The target is a single-stranded DNA-binding protein from Neisseriaceae.

Target sequence: MIDGVLSGKLLLPPKTMYTVRGTEYVIAKMTVYGYANSNLQVENLDGDIIAFDRAVCAELKNKKQGDVFSILGTITPILKKKPSTGQELPLTLYITARKLYDGYVTDQARGKGKIFQVLGC

Starting binder sequence: STAYFFFYNRRGQLAMVIVVRNGRAILIWLRDGRVERQYRRVSRRTLRRILRRGRDFFRRHIASQ

Backbone model:
């Protein structure tokens, strides 16, 4: 796992969840954007987001399907294969969100609105 | 086509790169600026280009604000 910043689009409305002890957390699915040369949004990876921090949960709950935003968090790539065939399944990123930003963190040259911030530990 | 996903640690060093080419993933993990692990190997020349692109991306889009 690593700490990092990524950008993407919310695929479904966020879902509020509760632990058995009643502690709130929020889950969401996003498509994570990559670059193809100088172009943004050419390839996508599935991202599964979880948030525990109260402020992050509140921000995430306010996102709507189709919203573009960025996440600082812990990122874990998940590589799985079908047990029966060994066929590689599409890569998924598990993301524990620690901070959200509006817009993309990548290419500002296109004027798409953007937050450049830093890096995790 | 080829897509790149760059991840940086707190010090702004490249920590992981994901490259998706024709639906297949290449993963590169780095520690202290050096490659620690790879999933699906590439040539040394290709690896150098990928890492240079990721380091240049940080300077252009992240460090410069």
């Amino acid at each position: 796992m690593i700490d990092g910043v990524l950008s993407g689009k919310l695929l479904l409305p966020p879902k509020t969840m509760y632990t058995v002890r009643g502690t709130e957390y929020v889950i969401a699915k996003m498509t994570v954007y990559g670059y193809a040369n100088s172009n943004l949004q050419v390839e996508n990876l599935d991202g599964d987001i979880i948030a525990f921090d109260r402020a992050v949960c509140a921000e995430l709950k306010n996102k709507k399907q189709g919203d573009v935003f960025s996440i600082l968090g812990t990122i874990t790539p998940i590589l799985k294969k079908k047990p029966s065939t060994g066929q590689e399944l599409p890569l998924t990123l598990y993301i524990t969100a620690r901070k959200l930003y509006d817009g993309y963190v990548t290419d500002q040259a296109r004027g798409k609105g953007k937050i450049f911030q830093v890096l995790g530990c | 086509s080829t897509a790149y996903f760059f991840f940086y640690n707190r010090r702004g060093q490249l920590a992981m790169v994901i490259v998706v080419r024709n639906g297949r993933a290449i993963l590169i993990w780095l520690r202290d600026g050096r490659v620690e692990r790879q999933y699906r190997r590439v040539s040394r020349r290709t690896l150098r280009r990928i890492l240079r692109r990721g380091r240049d991306f940080f300077r252009r889009h992240i460090a410069s604000q």

Every structure and every effect on binding described here comes from computation, not from experiment.

In the Asn9→Pro/Tyr39→Leu variant, the predicted bond with the target is far weaker than in the parent sequence, the best design so far. The binder's Asn9, in a loop, only grazes the target's Asp3 and Leu119. Its Tyr39, on the fourth strand, rests against the target's Leu79 and Glu88 and hydrogen-bonds to that glutamate. The variant cannot be placed reliably. Leucine lacks tyrosine's hydroxyl and proline constrains the backbone, so either swap could be responsible.

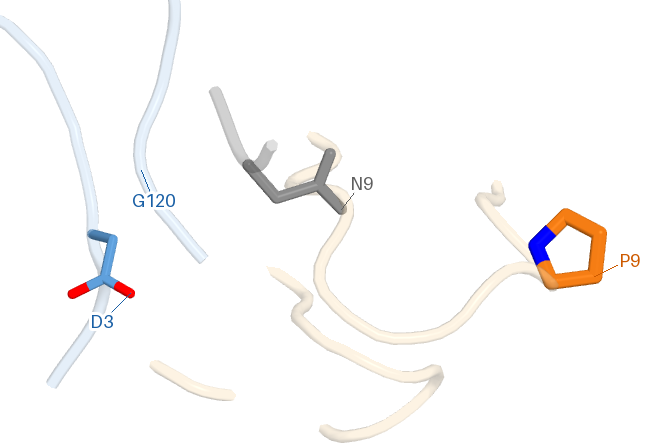
Asn9→Pro overlaid on the parent's pose near target Asp3 and Gly120, with the old side chain gray, the new one orange and target residues blue. In every panel, a dashed line is a polar contact in that particular model; the discussion ignores those that don't recur across predictions.

According to the prediction, Ile18→Met/Leu27→Ala makes the binder much worse at holding the target. Ile18, on the second strand, meets the target's Leu45 and Leu91, while Leu27, on the third, meets its Pro77 and Leu79. No dependable binding mode emerges after the swaps. A more flexible side chain and a much shorter one may fit this hydrophobic surface poorly, though their effects cannot be separated.

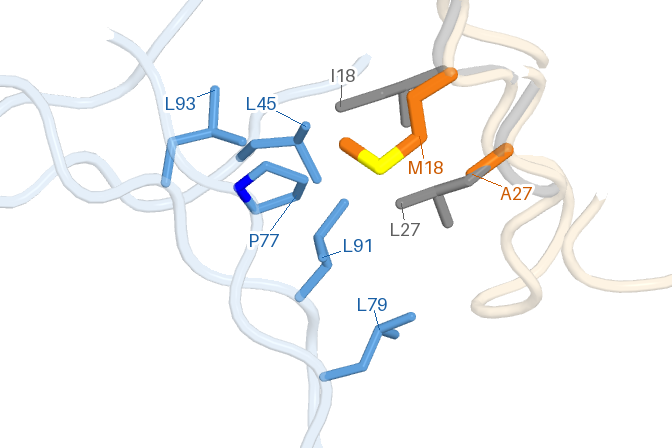
Ile18→Met/Leu27→Ala overlaid on the parent's pose, with target Leu45, Pro77, Leu79, Leu91 and Leu93.

For Leu27→Arg, predicted affinity is sharply down. Leucine offers a nonpolar partner to the target's Pro77 and Leu79, whereas the arginine variant has no well-defined placement. The likely difficulty is a long, charged side chain among residues that cannot compensate for the water it would have to shed.

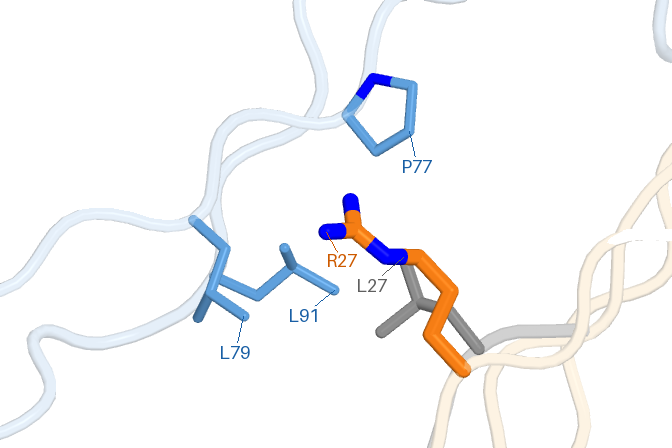
Leu27→Arg beside target Pro77, Leu79 and Leu91.

With Ala3→Gly/Gln38→Met installed, the design is expected to be a roughly equivalent binder. Ala3, on the first strand, leans on the target's Glu43, and glycine keeps only a trace of that contact. Position 38, on the fourth strand, has no lasting contact as either glutamine or methionine. Neither side chain seems to matter much, and the parent sequence is kept.

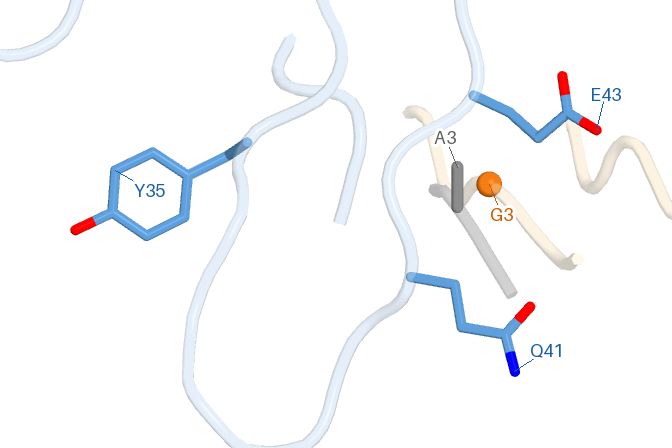
Ala3→Gly with target Tyr35, Gln41 and Glu43.

Adding Asn9→Phe to the binder is predicted to make binding weaker. Asparagine's faint contact with the target's Asp3 and Leu119 gives way to an uncertain placement of the whole binder. So light a contact hardly explains the loss. Asparagine may instead help shape the loop in a way that a large aromatic residue cannot.

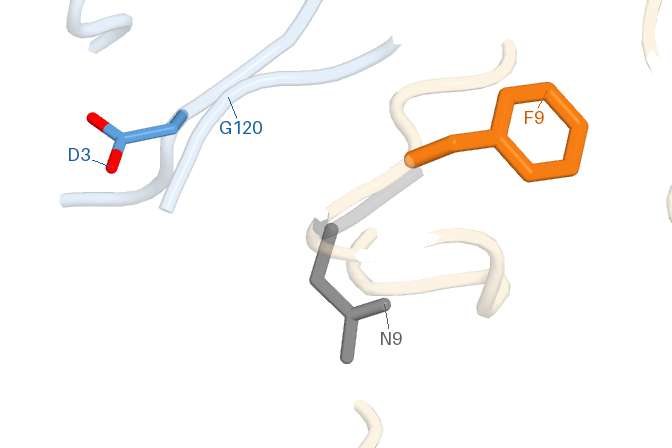
Asn9→Phe overlaid on the parent's pose, near target Asp3 and Gly120.

Leu27→His is predicted to impair binding severely. As with arginine, the fit against the target's Pro77 and Leu79 is replaced by a complex that cannot be modelled with assurance. Histidine is shorter than arginine and often uncharged, which suggests that a polar ring also suits this greasy patch badly.

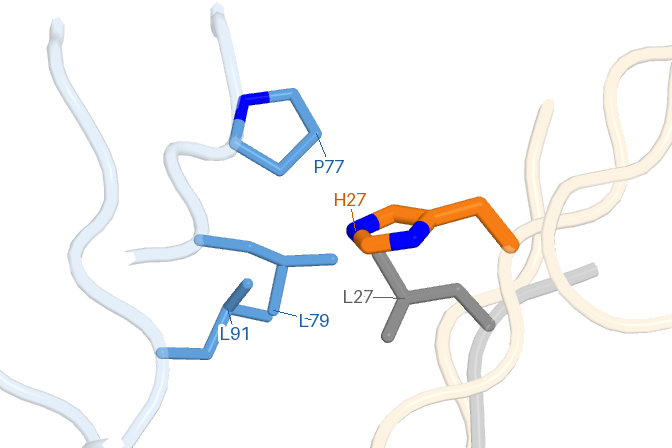
Leu27→His next to target Pro77, Leu79 and Leu91.

In the Asn9→Ala/Gly12→Glu variant, the computed bond with the target is far weaker than in the parent sequence. Both are binder loop residues with little direct role: Asn9 brushes the target and Gly12 makes no consistent contact. Yet the variant finds no reliable pose. Asparagine and glycine both adopt turn geometries that other residues disfavor, so either swap may disturb the loop.

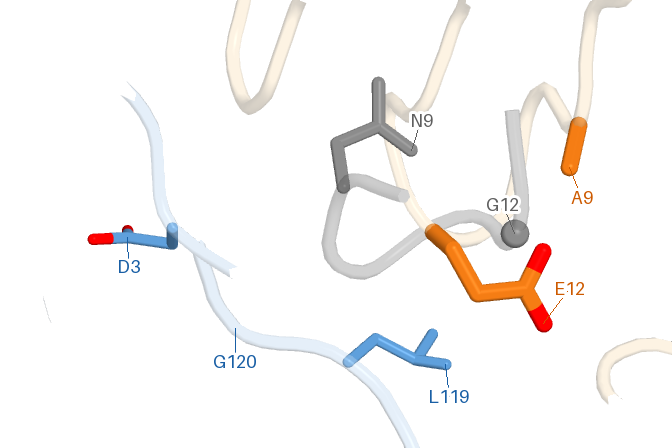
Asn9→Ala/Gly12→Glu overlaid on the parent's pose, with target Asp3, Leu119 and Gly120.

According to the prediction, Phe58→Ile makes the binder better at holding the target, and the swap is carried forward. Position 58 lies in the helix, and neither residue keeps contact with the target. Elsewhere, the binder's Phe7 gains the target's Leu93, while its Ile62 loses the target's Phe116. The helix may settle differently against the binder's sheet, but the contacts do not establish why this helps.

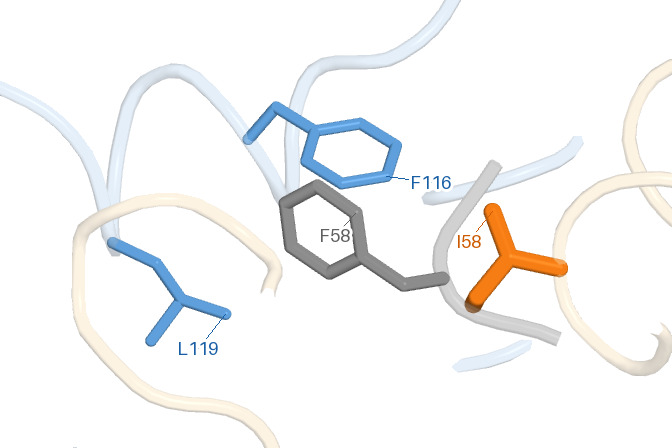
Phe58→Ile with target Phe116 and Leu119.

For Gln65→Lys, predicted affinity is essentially flat. The binder's terminal residue has no persistent partner before or after the swap. The binder sits somewhat differently, and its Phe57 reaches the target's Val118, without a net benefit. Extra positive charge at this end appears to offer little, so the parent sequence keeps glutamine.

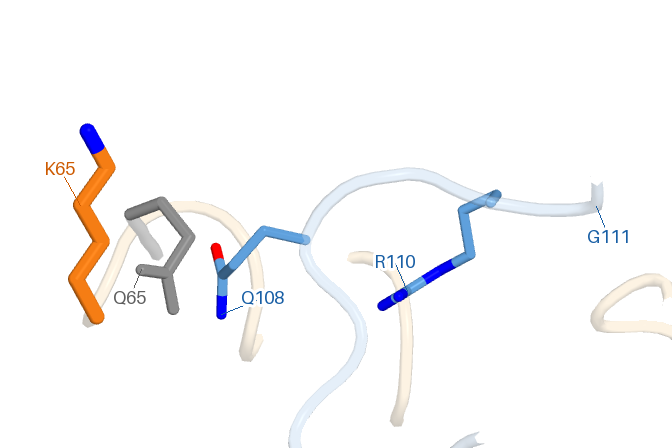
Gln65→Lys with target Gln108, Arg110 and Gly111.

With Leu27→Phe/Arg60→Ala installed, the design is expected to be a greatly inferior binder. Phenylalanine retains the target's Pro77 but exchanges Leu79 for Leu91. In the binder's helix, Arg60 only skims the target's Asn39, and alanine loses even that. The bulky ring is the more plausible cause, which would mean that hydrophobicity alone is insufficient at position 27, but the helix swap may contribute.

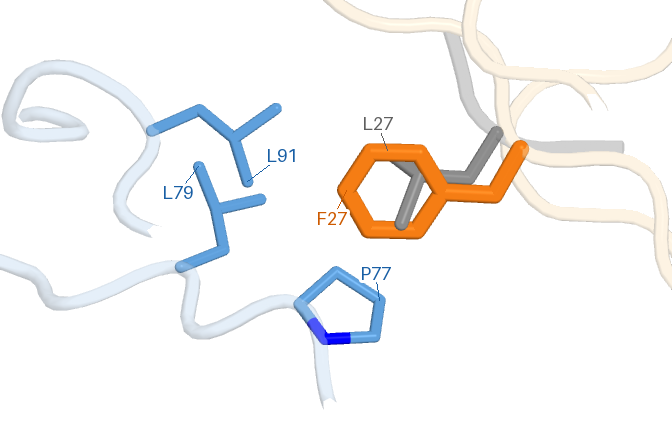
Leu27→Phe beside target Pro77, Leu79 and Leu91.

Adding Leu47→Ala to the binder is expected to make binding tighter, and this variant becomes the parent sequence. The position is in the helix, away from the target with either side chain. The binder's Tyr8, however, now lies against the target's Phe116. Any benefit is presumably indirect, perhaps because alanine favors a helix or lets it sit differently on the sheet.

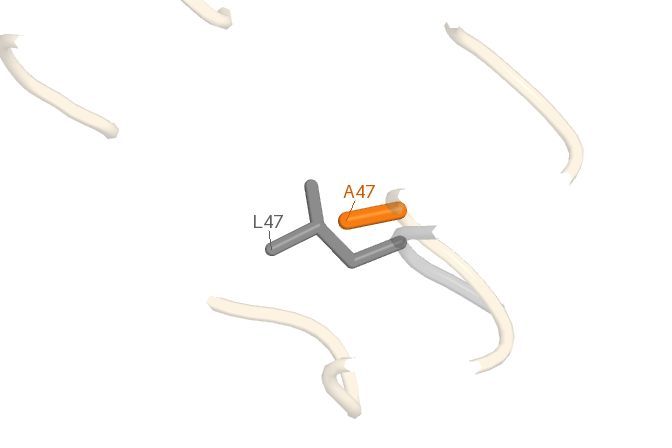
Leu47→Ala, with no target residue near enough to be drawn.

Gly12→Val greatly impairs predicted binding. In the current parent sequence, this loop glycine lightly touches the target's Phe116 and Leu119, and with valine the binder's position becomes uncertain. A branched side chain could crowd those residues or strain the turn. Either reading also fits the earlier variant with glutamate here, and this time the loss of glycine is tested alone.

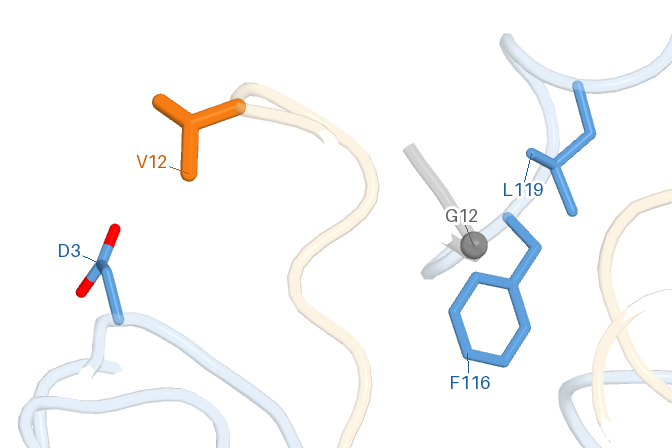
Gly12→Val overlaid on the parent's pose, near target Asp3, Phe116 and Leu119.

In the Tyr4→Met variant, the modelled bond with the target is weaker than in the parent sequence. This first-strand residue forms a backbone hydrogen bond with the target's Tyr35, and methionine preserves it. Farther off, the binder's Arg10 approaches the target's Arg98, a like-charge pairing, and its Gln65 loses a contact it had acquired with the target's Arg110. Tyrosine favors strands and may help hold this one in position, although its own contact does not account for the difference.

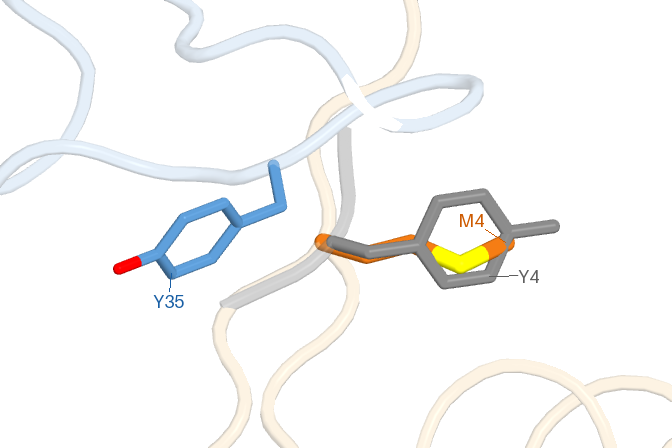
Tyr4→Met next to target Tyr35.

According to the prediction, Gln13→Arg/Leu27→Val makes the binder better at holding the target, and both swaps are kept. Loop position 13 stays out of regular contact. Val27 retains the target's Leu79 and gives up Pro77, while the binder's nearby Ala25 gains the target's Leu91. The binder's Gln65 again parts from the target's Arg110. Valine is compact, nonpolar and well suited to a strand, so it may let the sheet sit closer, but neither swap is tested alone.

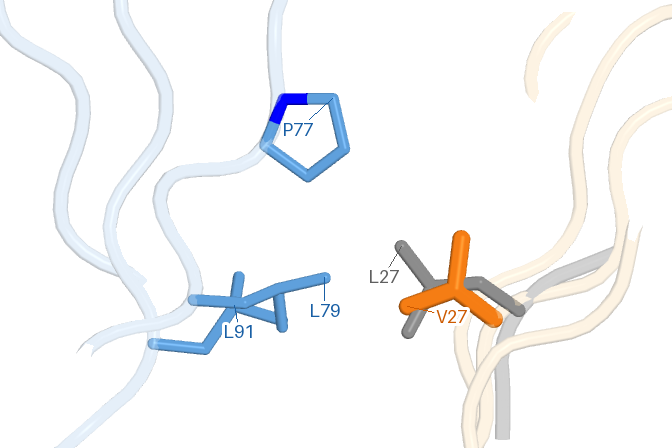
Leu27→Val with target Pro77, Leu79 and Leu91.

For Phe5→Ile, predicted affinity is steeply down. From the binder's first strand, Phe5 spreads across the target's Val32, Tyr33, Gly34, Glu43, Asn44 and Leu45. The isoleucine variant yields no trustworthy complex. Isoleucine is also hydrophobic and comfortable in a strand, so what is missing is probably the reach and flat face of the aromatic ring.

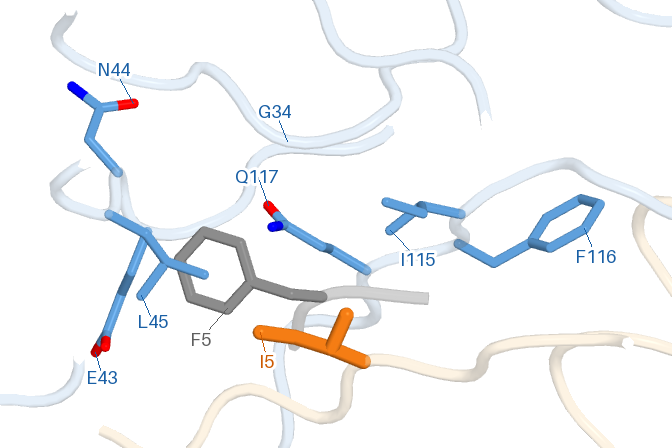
Phe5→Ile among target Gly34, Glu43, Asn44, Leu45 and Phe116.

With Tyr4→Leu installed, the design is expected to be a far inferior binder. Leucine keeps the backbone hydrogen bond to the target's Tyr35 and even nestles against that residue, but the binder moves. Its Tyr8 loses a backbone hydrogen bond to the target's Val5, its Phe7 leaves the target's Leu93, and its Arg10 trades the target's Leu72 for Asp3 while nearing Arg98. A new contact between binder Val20 and target Leu45 does not compensate. Together with the methionine result, this suggests that Tyr4 helps align the whole strand.

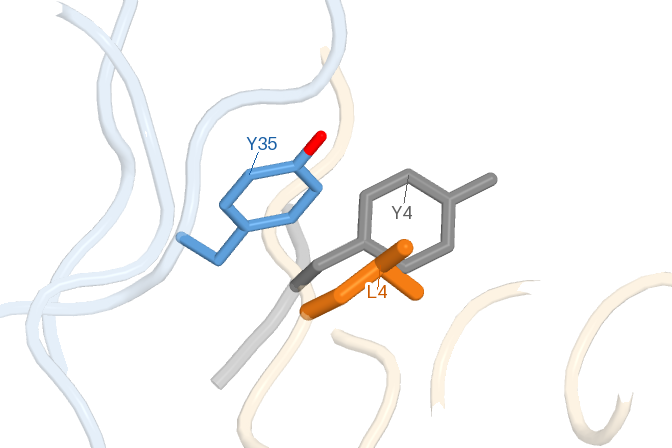
Tyr4→Leu beside target Tyr35.

Adding Trp29→Tyr to the binder is predicted to make binding much weaker. On the third strand, tryptophan covers the target's Pro77. Tyrosine instead meets the target's Met1 and Ile2 and hydrogen-bonds to the Met1 backbone, and the binder is repositioned. Its Val27 moves from target Leu79 to Pro77, and its Phe57 picks up target Ala36 and Asn37. Meanwhile binder Phe5 loses target Val32, and binder Tyr39 loses its hydrogen bond to target Glu88. The larger indole seems to maintain an arrangement worth more than the new contacts.

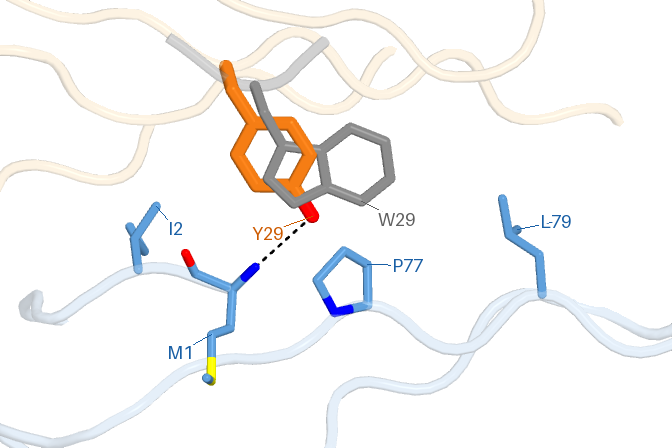
Trp29→Tyr with target Met1, Ile2, Pro77 and Leu79.

Val20→Ile/Ile58→Phe is predicted to improve binding, and both swaps are retained. Position 20, on the second strand, has no regular target partner with either residue. The restored Phe58 now rests on the target's Phe116, which Ile58 did not reach. The binder's Arg10 gains a backbone hydrogen bond with the target's Gln117, while its His61 loses the target's Thr106. The aromatic contact is an attractive explanation, but Ile20 may share the credit. Since removing Phe58 was favorable earlier, its value appears to depend on the surrounding sequence.

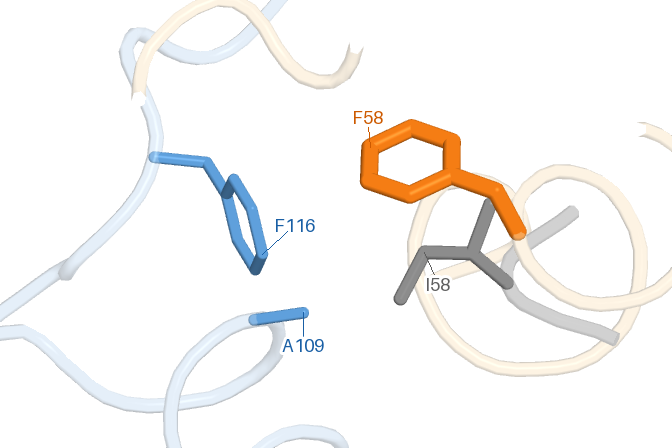
Ile58→Phe near target Ala109 and Phe116.

This variant is the best design overall, with a confidently modelled interface and far stronger predicted binding than the start. It differs from the starting binder by Gln13→Arg/Val20→Ile/Leu27→Val/Leu47→Ala.

Final binder sequence: STAYFFFYNRRGRLAMVIVIRNGRAIVIWLRDGRVERQYRRVSRRTARRILRRGRDFFRRHIASQ

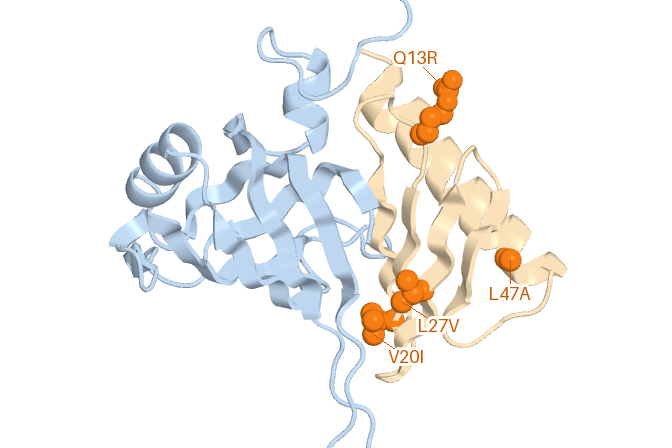
The whole final complex, with the target pale blue, the binder pale orange and the side chains that differ from the start as orange spheres.

The predictions favor a binder whose first strand is held by backbone hydrogen bonds, from Tyr4 to the target's Tyr35 and from Tyr8 to its Val5, with the adjoining Arg10 bonded to its Gln117. Along that strand, they favor tyrosine at position 4 and the broad ring of Phe5 against the target surface around Gly34 and Leu45. The binder's Phe6 and Phe7, neither varied here, add contacts with the target's Tyr35 and with its Leu6 and Leu93, respectively.

The target's hydrophobic patch of Ile2, Leu45, Ile75, Pro77, Leu79 and Leu91 is best served by well-fitted nonpolar side chains from the binder: Met16, Ile18, Ala25, a compact branched residue such as valine at 27, and the large ring of Trp29. At its edge, the target's Glu88 takes a hydrogen bond from binder Tyr39 and a salt bridge from binder Arg40, though neither is tested in isolation. The binder's helix supplies Phe57, Phe58 and Ile62, which together cover the target's Tyr35, Val105, Thr106 and Phe116.

The predictions argue against charged or polar residues at binder position 27, and probably bulky ones too. They also disfavor aliphatic replacements for Tyr4 or Phe5, a smaller ring at 29, and replacing the loop's Asn9 or Gly12, however slight their contacts look. Positions 3, 38 and 65 appear tolerant of the swaps tried, while helix positions such as 47 can improve predicted binding without touching the target.